# Shaping a minibinder for a phosphoglycerate mutase family protein

Target, a Micrococcales phosphoglycerate mutase family protein (possibly one domain of it): MEHRRRIRPGRAPRVGHVILVRHAHAGHKANWDRDDGLRPLTARGLVQAESLVRSLTDDEVSAVWSSAAVRCRQTVEPLAAARGVAVQDQALLAVDGGVDELMTWILGNASAPWALCTHGEVLHTLLDAGRSSGRIDAPARATEKGAAWRVRPREDGSLTFEYLPPLKFR

Starting minibinder, 85 residues: MTLDEHMARVNRPGLTSEEFREAGRALAAEVERMRARAGGRGPRFFRLADALLRQVLETPSGEITPEEMRETLRILIELMIEESR

Modelled complex:
């Protein structure tokens, strides 16, 4: 629940940051016989999507961008609704959207209070490239379905990534 | 039928997809009774409940397994129990 708050001295300006989300749990491709972009979240995934709203209670989110895949849009729709914004499609967040261009877009908007929802393969490639080039400082771990990263700029222009694990089921 | 009885129903081994859909329709009626009494509270709960019900009631049999239907309905019943407190 709401239980721990950071103490803030005086009235400091809020600095926004990007929240980078991997879509939540979705059904098996083997059980899905329609366009893969239409494959939806499972029940577990829908609960994870709702839990994201609570996980981000203290984060400003003024815009929500997503891959056009239904599972990505569904993952961030509860957050968008809670913040009174629409989910906007961004082609750079799609599989094969172009990781170098996505990196450039994130670096250019690293202080924007945006949530961005994408795929595991995209995040894996982005993080590998960013670590290799020194542009990203992130823990060496896989991004779980429904997890997120808080992305903040450093003074040297690189990005730090803080991992936000997904809701886990027993 | 109580929520505990609904849970016992969905936990029975060997239910078919149609039996899960019957259980889902019974739960949909219960959700609708809860919505009628809510007075505006819990819009996130009802959005989630509706989405879970649609997965069981509207997803073609080739795209959801009986075990996935069971898990979906178990999750819904747990949410309904929590909402009833």
């Amino acid at each position: 629940m709401e239980h721990r708050r950071r103490i803030r001295p005086g009235r400091a300006p809020r600095v926004g940051h990007v929240i980078l989300v991997r879509h939540a749990h979705a059904g098996h491709k083997a059980n899905w016989d329609r366009d893969d972009g239409l494959r939806p979240l499972t029940a577990r995934g829908l609960v994870q999507a709702e839990s994201l709203v609570r996980s981000l209670t203290d984060d400003e989110v003024s815009a929500v961008w997503s891959s056009a895949a239904v599972r990505c849009r569904q993952t961030v729709e509860p957050l968008a609704a809670a913040r009174g914004v629409a989910v906007q499609d961004q082609a750079l967040l799609a599989v094969d959207g172009g990781v170098d261009e996505l990196m450039t877009w994130i670096l250019g908007n690293a202080s924007a209070p945006w949530a961005l929802c994408t795929h595991g393969e995209v995040l894996h490639t982005l993080l590998d490239a960013g670590r290799s080039s020194g542009r990203i400082d992130a823990p060496a771990r896989a991004t779980e379905k429904g997890a997120a990263w808080r992305v903040r700029p450093r003074e040297d222009g690189s990005l730090t990534f803080e991992y936000l694990p997904p809701l886990k089921f027993r | 039928m109580t929520l505990d009885e609904h849970m016992a129903r969905v936990n029975r081994p060997g239910l078919t997809s149609e039996e899960f859909r019957e259980a889902g329709r019974a739960l949909a009626a219960e959700v609708e009774r809860m919505r009628a009494r809510a007075g505006g509270r819990g819009p996130r709960f009802f959005r989630l409940a509706d989405a879970l019900l649609r997965q069981v009631l509207e997803t073609p049999s080739g795209e959801i397994t009986p075990e996935e239907m069971r898990e979906t309905l178990r999750i819904l019943i747990e949410l309904m129990i929590e909402e009833s407190r």

## The site

The binder faces a helical surface of the target and the loop preceding it. On binder helix 3, Arg47 forms a salt bridge with target Glu50, Leu48 rests against target Leu46, Val47 and Glu50, and Leu52 covers target Ala43. Binder Gln55 hydrogen-bonds to the backbone of target Leu41 and Ala43 and lies against target Leu46.

On binder helix 4, Glu71 pairs with target Arg44, Thr72 touches target Ala43, and Ile75 meets both. Glu63, in a binder loop, lies against target Trp32 and Arg34, near the like charge of target Asp33.

All structures and binding effects here are computed predictions, with no experimental measurement behind them. Each design is compared with the best so far, called the working design.

## Design 1: L48F

L48F is predicted to impair binding severely. Binder Leu48 fits against target Leu46, Val47 and Glu50, whereas the phenylalanine variant cannot be placed reliably. Both side chains are hydrophobic, so the likely problem is the ring's size and shape. Leucine stays.

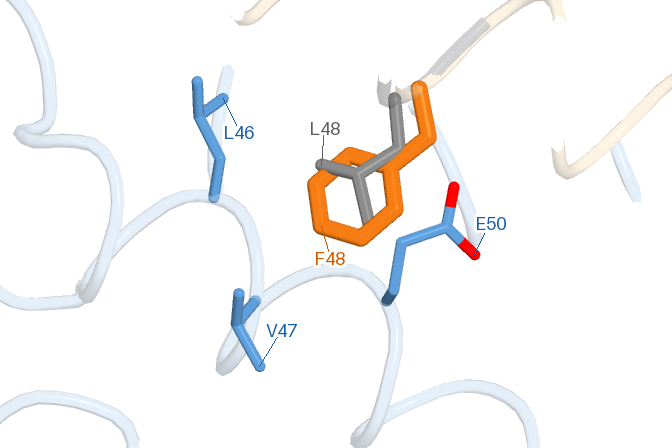
L48F beside target Leu46, Val47 and Glu50, with the old side chain in gray, the new one in orange and target residues in blue. Throughout, dashed lines are the polar contacts of just the one model drawn; the text goes by what most predictions agree on, which may be fewer bonds.

## Design 2: Q55K and E63W

The predicted effect of Q55K with E63W is strongly negative. The binder shifts, and its Lys55 makes no lasting contact where glutamine bonded to the target backbone. Binder Trp63 only grazes target Ala43, leaving the glutamate's partners, target Trp32 and Arg34. Either loss could matter, and neither mutation is kept.

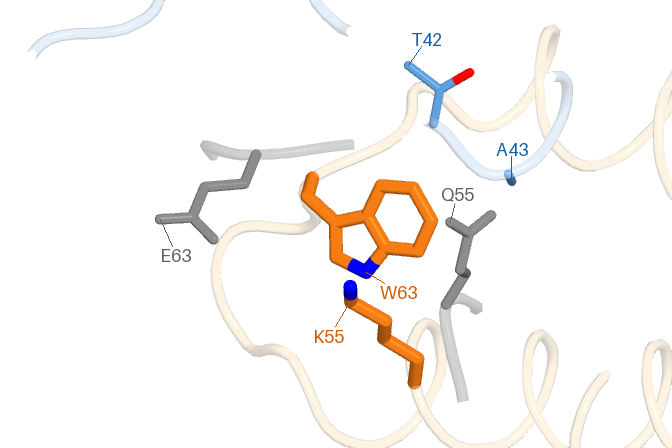
E63W and Q55K near target Thr42 and Ala43, with the old binder overlaid on the new pose.

## Design 3: Q55K

Q55K alone is expected to hurt badly. Binder Gln55 bonds to the backbone of target Leu41 and Ala43, but with lysine no dependable complex emerges. An amide both donates and accepts hydrogen bonds, while lysine only donates and costs more to remove from water, which may matter in this sequence. The working design is unchanged.

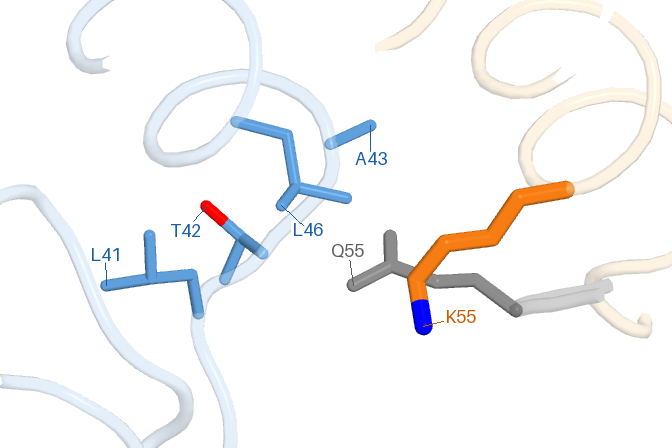
Q55K with target Leu41, Thr42, Ala43 and Leu46.

## Design 4: Q55M and I75Y

Together, Q55M and I75Y are predicted to impair binding greatly, and both are dropped. The binder docks differently. Its Met55 touches target Ala43 but lacks the amide that bonded to the backbone. Its Tyr75 meets target Val47 and Leu167, whereas isoleucine met Ala43 and Arg44. New contacts evidently need not mean a better interface.

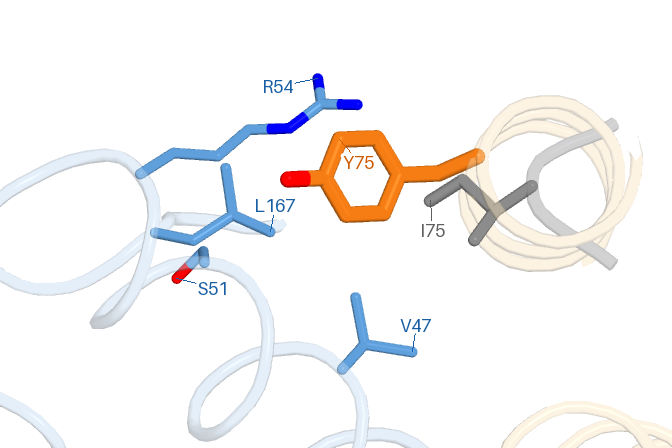
I75Y with target Val47, Ser51, Arg54 and Leu167, the old binder superimposed on the new pose.

## Design 5: R44S and I81F

R44S with I81F has a large negative predicted effect. Binder Arg44, on helix 3, only brushes target Glu50, and binder Ile81, on helix 4, has no consistent target contact. Yet the variant's placement becomes uncertain, which these contacts do not explain. The pair is discarded.

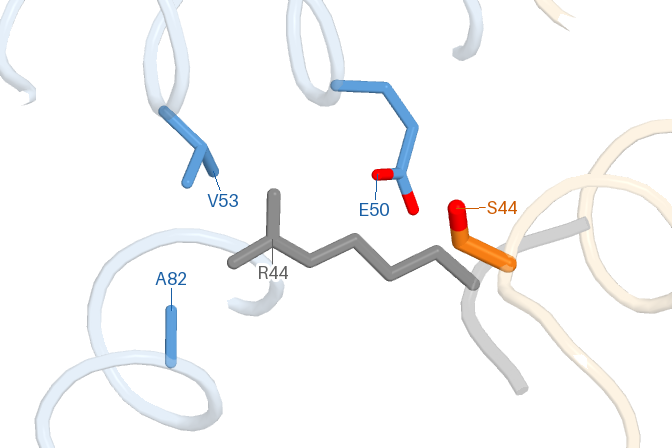
R44S near target Glu50, Val53 and Ala82.

## Design 6: A51G and E63N

A51G plus E63N is expected to hurt considerably and is not retained. Binder Ala51, on helix 3, lightly touches target Leu46, and binder Glu63 lies along target Trp32 and Arg34. The variant has no clear docking position. Glycine may loosen the helix, or neutral asparagine may weaken attraction to target Arg34.

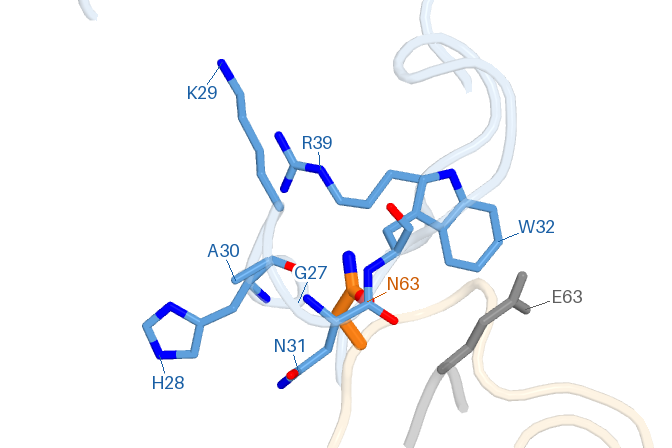
E63N overlaid on the earlier pose, near target residues including Asn31, Trp32 and Arg39.

## Design 7: A51Y and E63N

For A51Y with E63N, the predicted effect is sharply negative, with no trustworthy bound arrangement. Tyrosine could crowd target Leu46, which alanine just reaches. However, this design shares E63N with the previous one, so the lost glutamate could account for both results. Neither mutation carries forward.

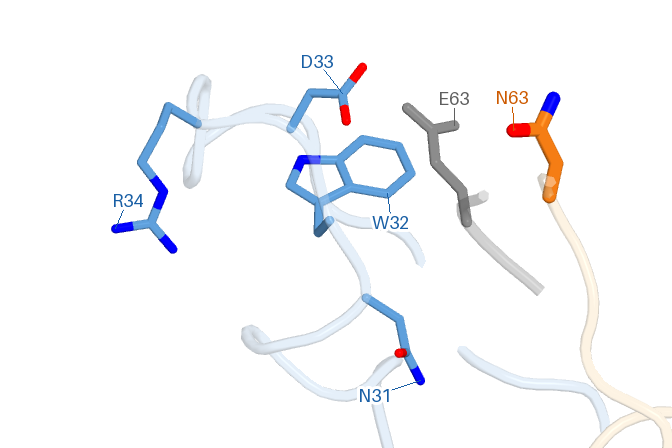
E63N with target Asn31, Trp32, Asp33 and Arg34.

## Design 8: I75Y

By itself, I75Y is predicted to impair binding heavily. Binder Ile75 sits against target Ala43 and Arg44, while the tyrosine variant finds no well-defined position. Together with design 4, this suggests that a long aromatic side chain fits poorly here. Isoleucine remains.

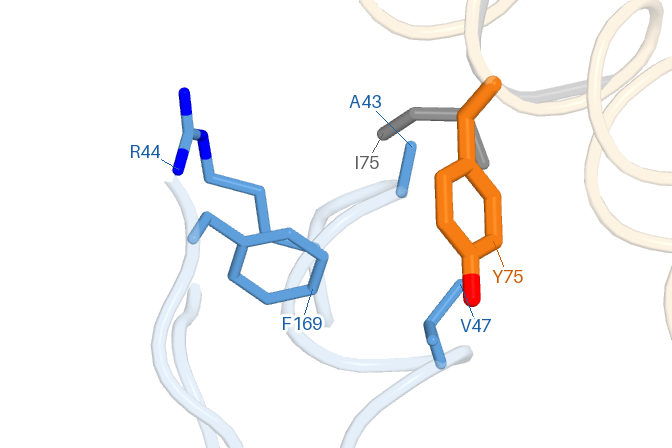
I75Y placed on the earlier pose, with target Ala43, Arg44, Val47 and Phe169.

## Design 9: L52K and G62E

L52K combined with G62E is expected to hurt greatly, so both are set aside. Binder Leu52 covers target Ala43, and Gly62 in the binder loop skims target Asn31. The variant's contacts cannot be assigned reliably. A charge against alanine's methyl group could be costly, as could losing glycine's flexibility.

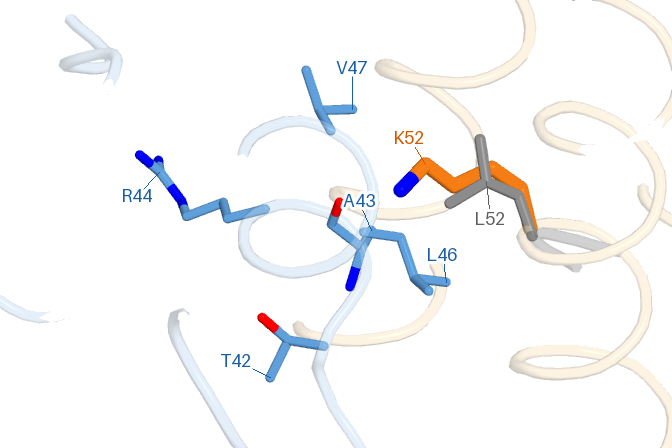
L52K superimposed on the earlier pose, with target Thr42, Ala43, Arg44, Leu46 and Val47.

## Design 10: R44S

R44S alone is predicted to improve binding greatly, and this becomes the working design. Where arginine only brushed target Glu50, binder Ser44 hydrogen-bonds to it. Binder Arg47 gains contact with target Pro78, and binder Ala51 settles against target Leu46. Binder Glu63 is no longer close to target Asp33, although binder Ile75 loses contact with target Arg44.

The short hydroxyl side chain plausibly lets helix 3 seat more snugly. Design 5 differs only by I81F, which implicates that mutation in its poor result.

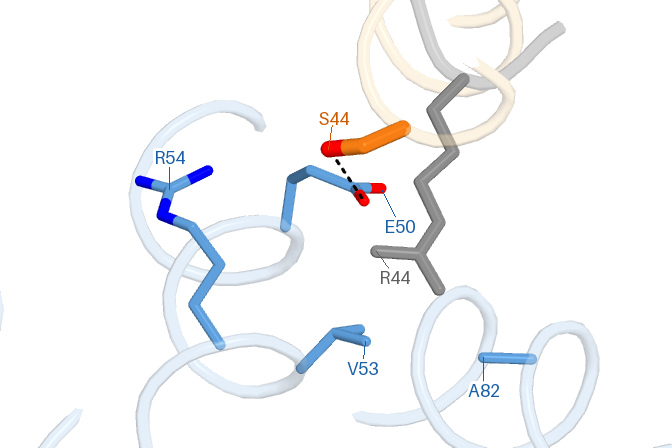
R44S with target Glu50, Val53, Arg54 and Ala82.

## Design 11: I75Q

The predicted effect of I75Q is strongly negative, and it is rejected. Binder Ile75 now rests on target Ala43, but glutamine leaves the complex poorly defined. Since tyrosine also fares badly, this position seems to need a compact, nonpolar side chain.

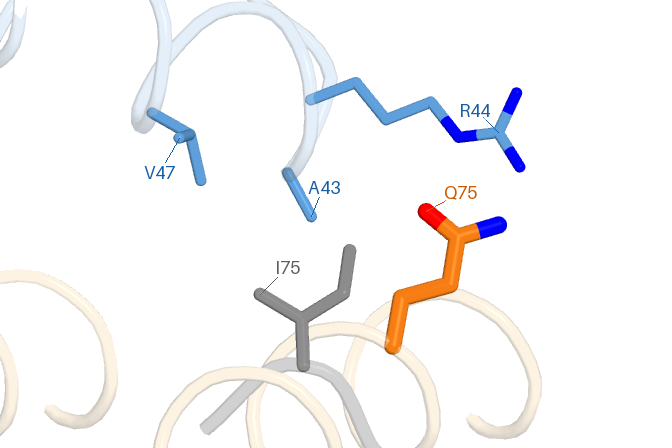
I75Q overlaid on the earlier pose, beside target Ala43, Arg44 and Val47.

## Design 12: Q55K and T72A

Q55K with T72A is expected to help, and both join the working design. Binder Lys55 keeps the hydrogen bond to the backbone of target Leu41, loses the one to Ala43, and lies along target Thr42 and Leu46. Binder Ala72 touches target Ala43 more lightly than threonine did, while binder Glu71 and Ile75 gain packing against target Arg44.

Compare designs 2 and 3, where Q55K fares badly. Ser44, Ala72 or both may let lysine's long chain lie along the surface. Its effect appears to depend on context, and neither new mutation can be credited alone.

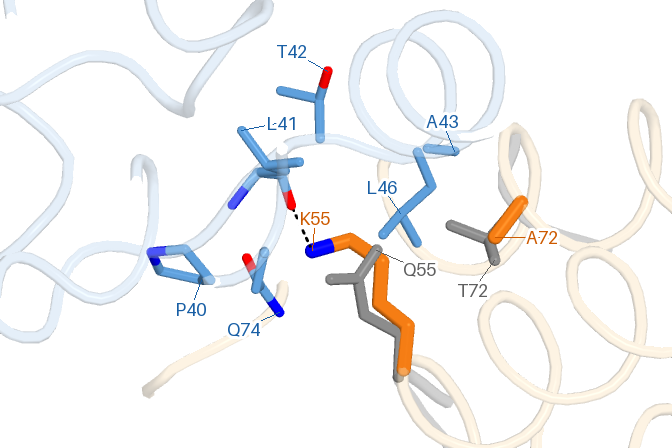
Q55K and T72A with target Pro40, Leu41, Thr42, Ala43, Leu46 and Gln74.

## Design 13: E63D and E71Y

E63D and E71Y together are predicted to impair binding severely. In the working design, binder Glu63 forms a salt bridge with target Arg34, and binder Glu71 with target Arg44. The variant has no reliable placement. Aspartate keeps the charge but may fall short, while tyrosine gives up the charge altogether. Both glutamates stay.

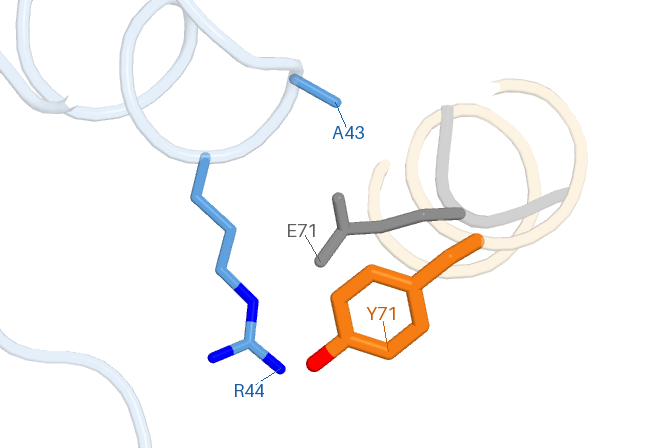
E71Y placed on the earlier pose, with target Ala43 and Arg44.

## Design 14: E63W and I77V

E63W with I77V is expected to hurt badly and is not adopted. No convincing complex emerges. Tryptophan cannot replace glutamate's salt bridge to target Arg34, making it the more obvious suspect. Binder Ile77, on helix 4, has no persistent target contact, but shortening it could disturb the binder's own packing.

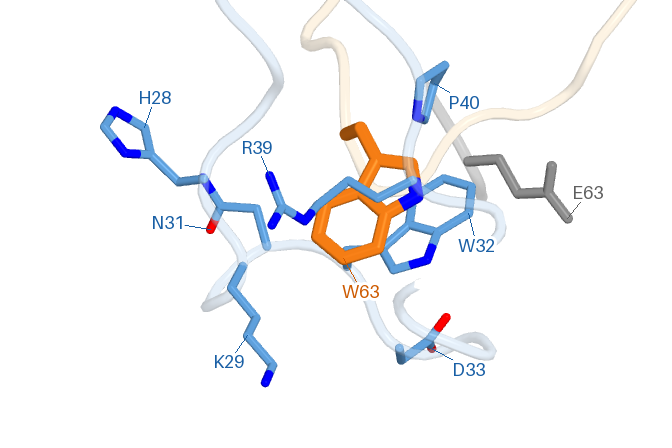
E63W overlaid on the earlier pose, near target residues including Asn31, Trp32, Asp33 and Arg39.

## Design 15: S44R

The reversal S44R has a large negative predicted effect. It removes the binder hydroxyl that bonds to target Glu50, and the docking becomes uncertain. Arginine near glutamate looks attractive, but here fit apparently matters more than complementary charge, in agreement with design 10. Serine is retained.

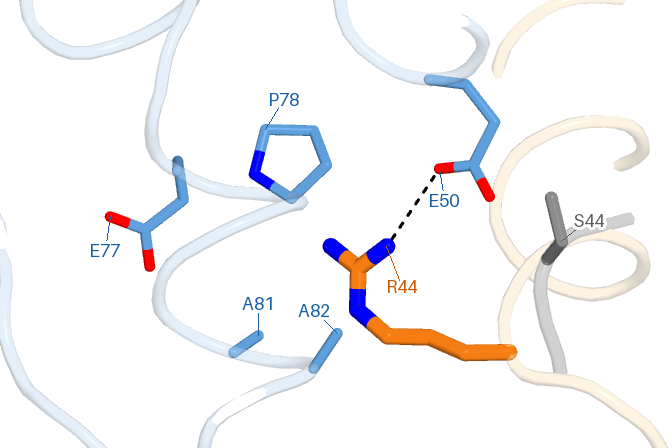
S44R with target Glu50, Glu77, Pro78, Ala81 and Ala82.

## Design 16: L48F and E63F

L48F with E63F is predicted to impair binding greatly, leaving the working design unchanged. Binder Phe48 still meets target Val47 and Glu50 but trades Leu46 for Ser51. Binder Phe63 touches target Arg34, without the salt bridge or the contact with target Trp32.

Elsewhere, binder Ala51 moves from target Leu46 to Glu50, and binder Leu52 and Lys55 gain target Val47 and Ala43, respectively. Binder Ser44 loses its hydrogen bond, and binder Glu71 its packing on target Arg44. One reading, consistent with design 1, is that the ring at 48 displaces helix 3.

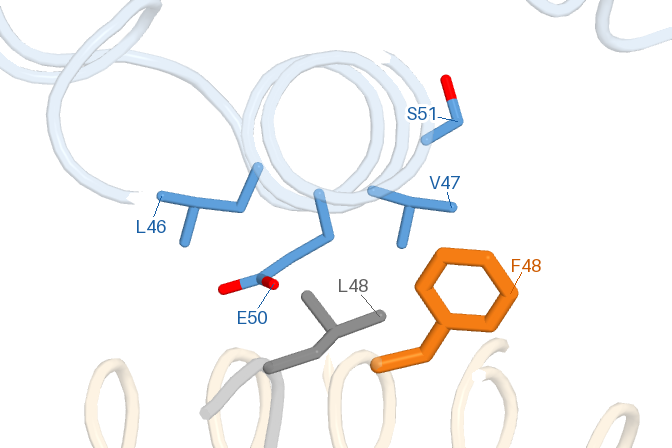
L48F with target Leu46, Val47, Glu50 and Ser51.

## The final design

Design 12 is the best overall. It carries R44S, Q55K and T72A, has a confidently modelled interface, and is predicted to bind far better than the start.

Final sequence: MTLDEHMARVNRPGLTSEEFREAGRALAAEVERMRARAGGRGPSFFRLADALLRKVLETPSGEITPEEMREALRILIELMIEESR

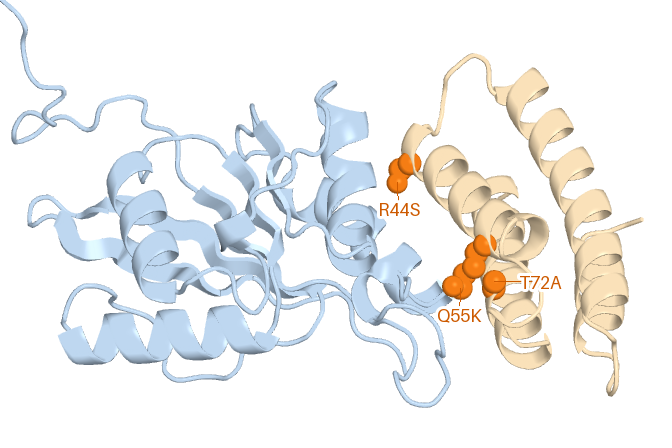
The final complex, with the target in pale blue, the binder in pale orange and the side chains changed by R44S, Q55K and T72A as orange spheres.

## What this target wants

The predictions favor an aliphatic center, with binder Leu48, Ala51, Leu52 and Ile75 covering target Ala43, Leu46 and Val47. Around it, they favor polar partners of suitable reach: a small serine at binder position 44 and arginine at 47 for target Glu50, and glutamates at binder positions 63 and 71 for target Arg34 and Arg44. Binder position 55 appears to need a hydrogen-bond donor for the backbone of target Leu41. Among these designs, lysine is favored there only alongside binder Ser44 and Ala72.

The clearest things to avoid in the binder are arginine at 44, phenylalanine at 48, and tyrosine or glutamine at 75. Phenylalanine at 81 is also disfavored, at least with Ser44. Every design that replaces binder Glu63 is predicted to be much worse, but each carries another mutation, so the case for that glutamate is suggestive rather than settled.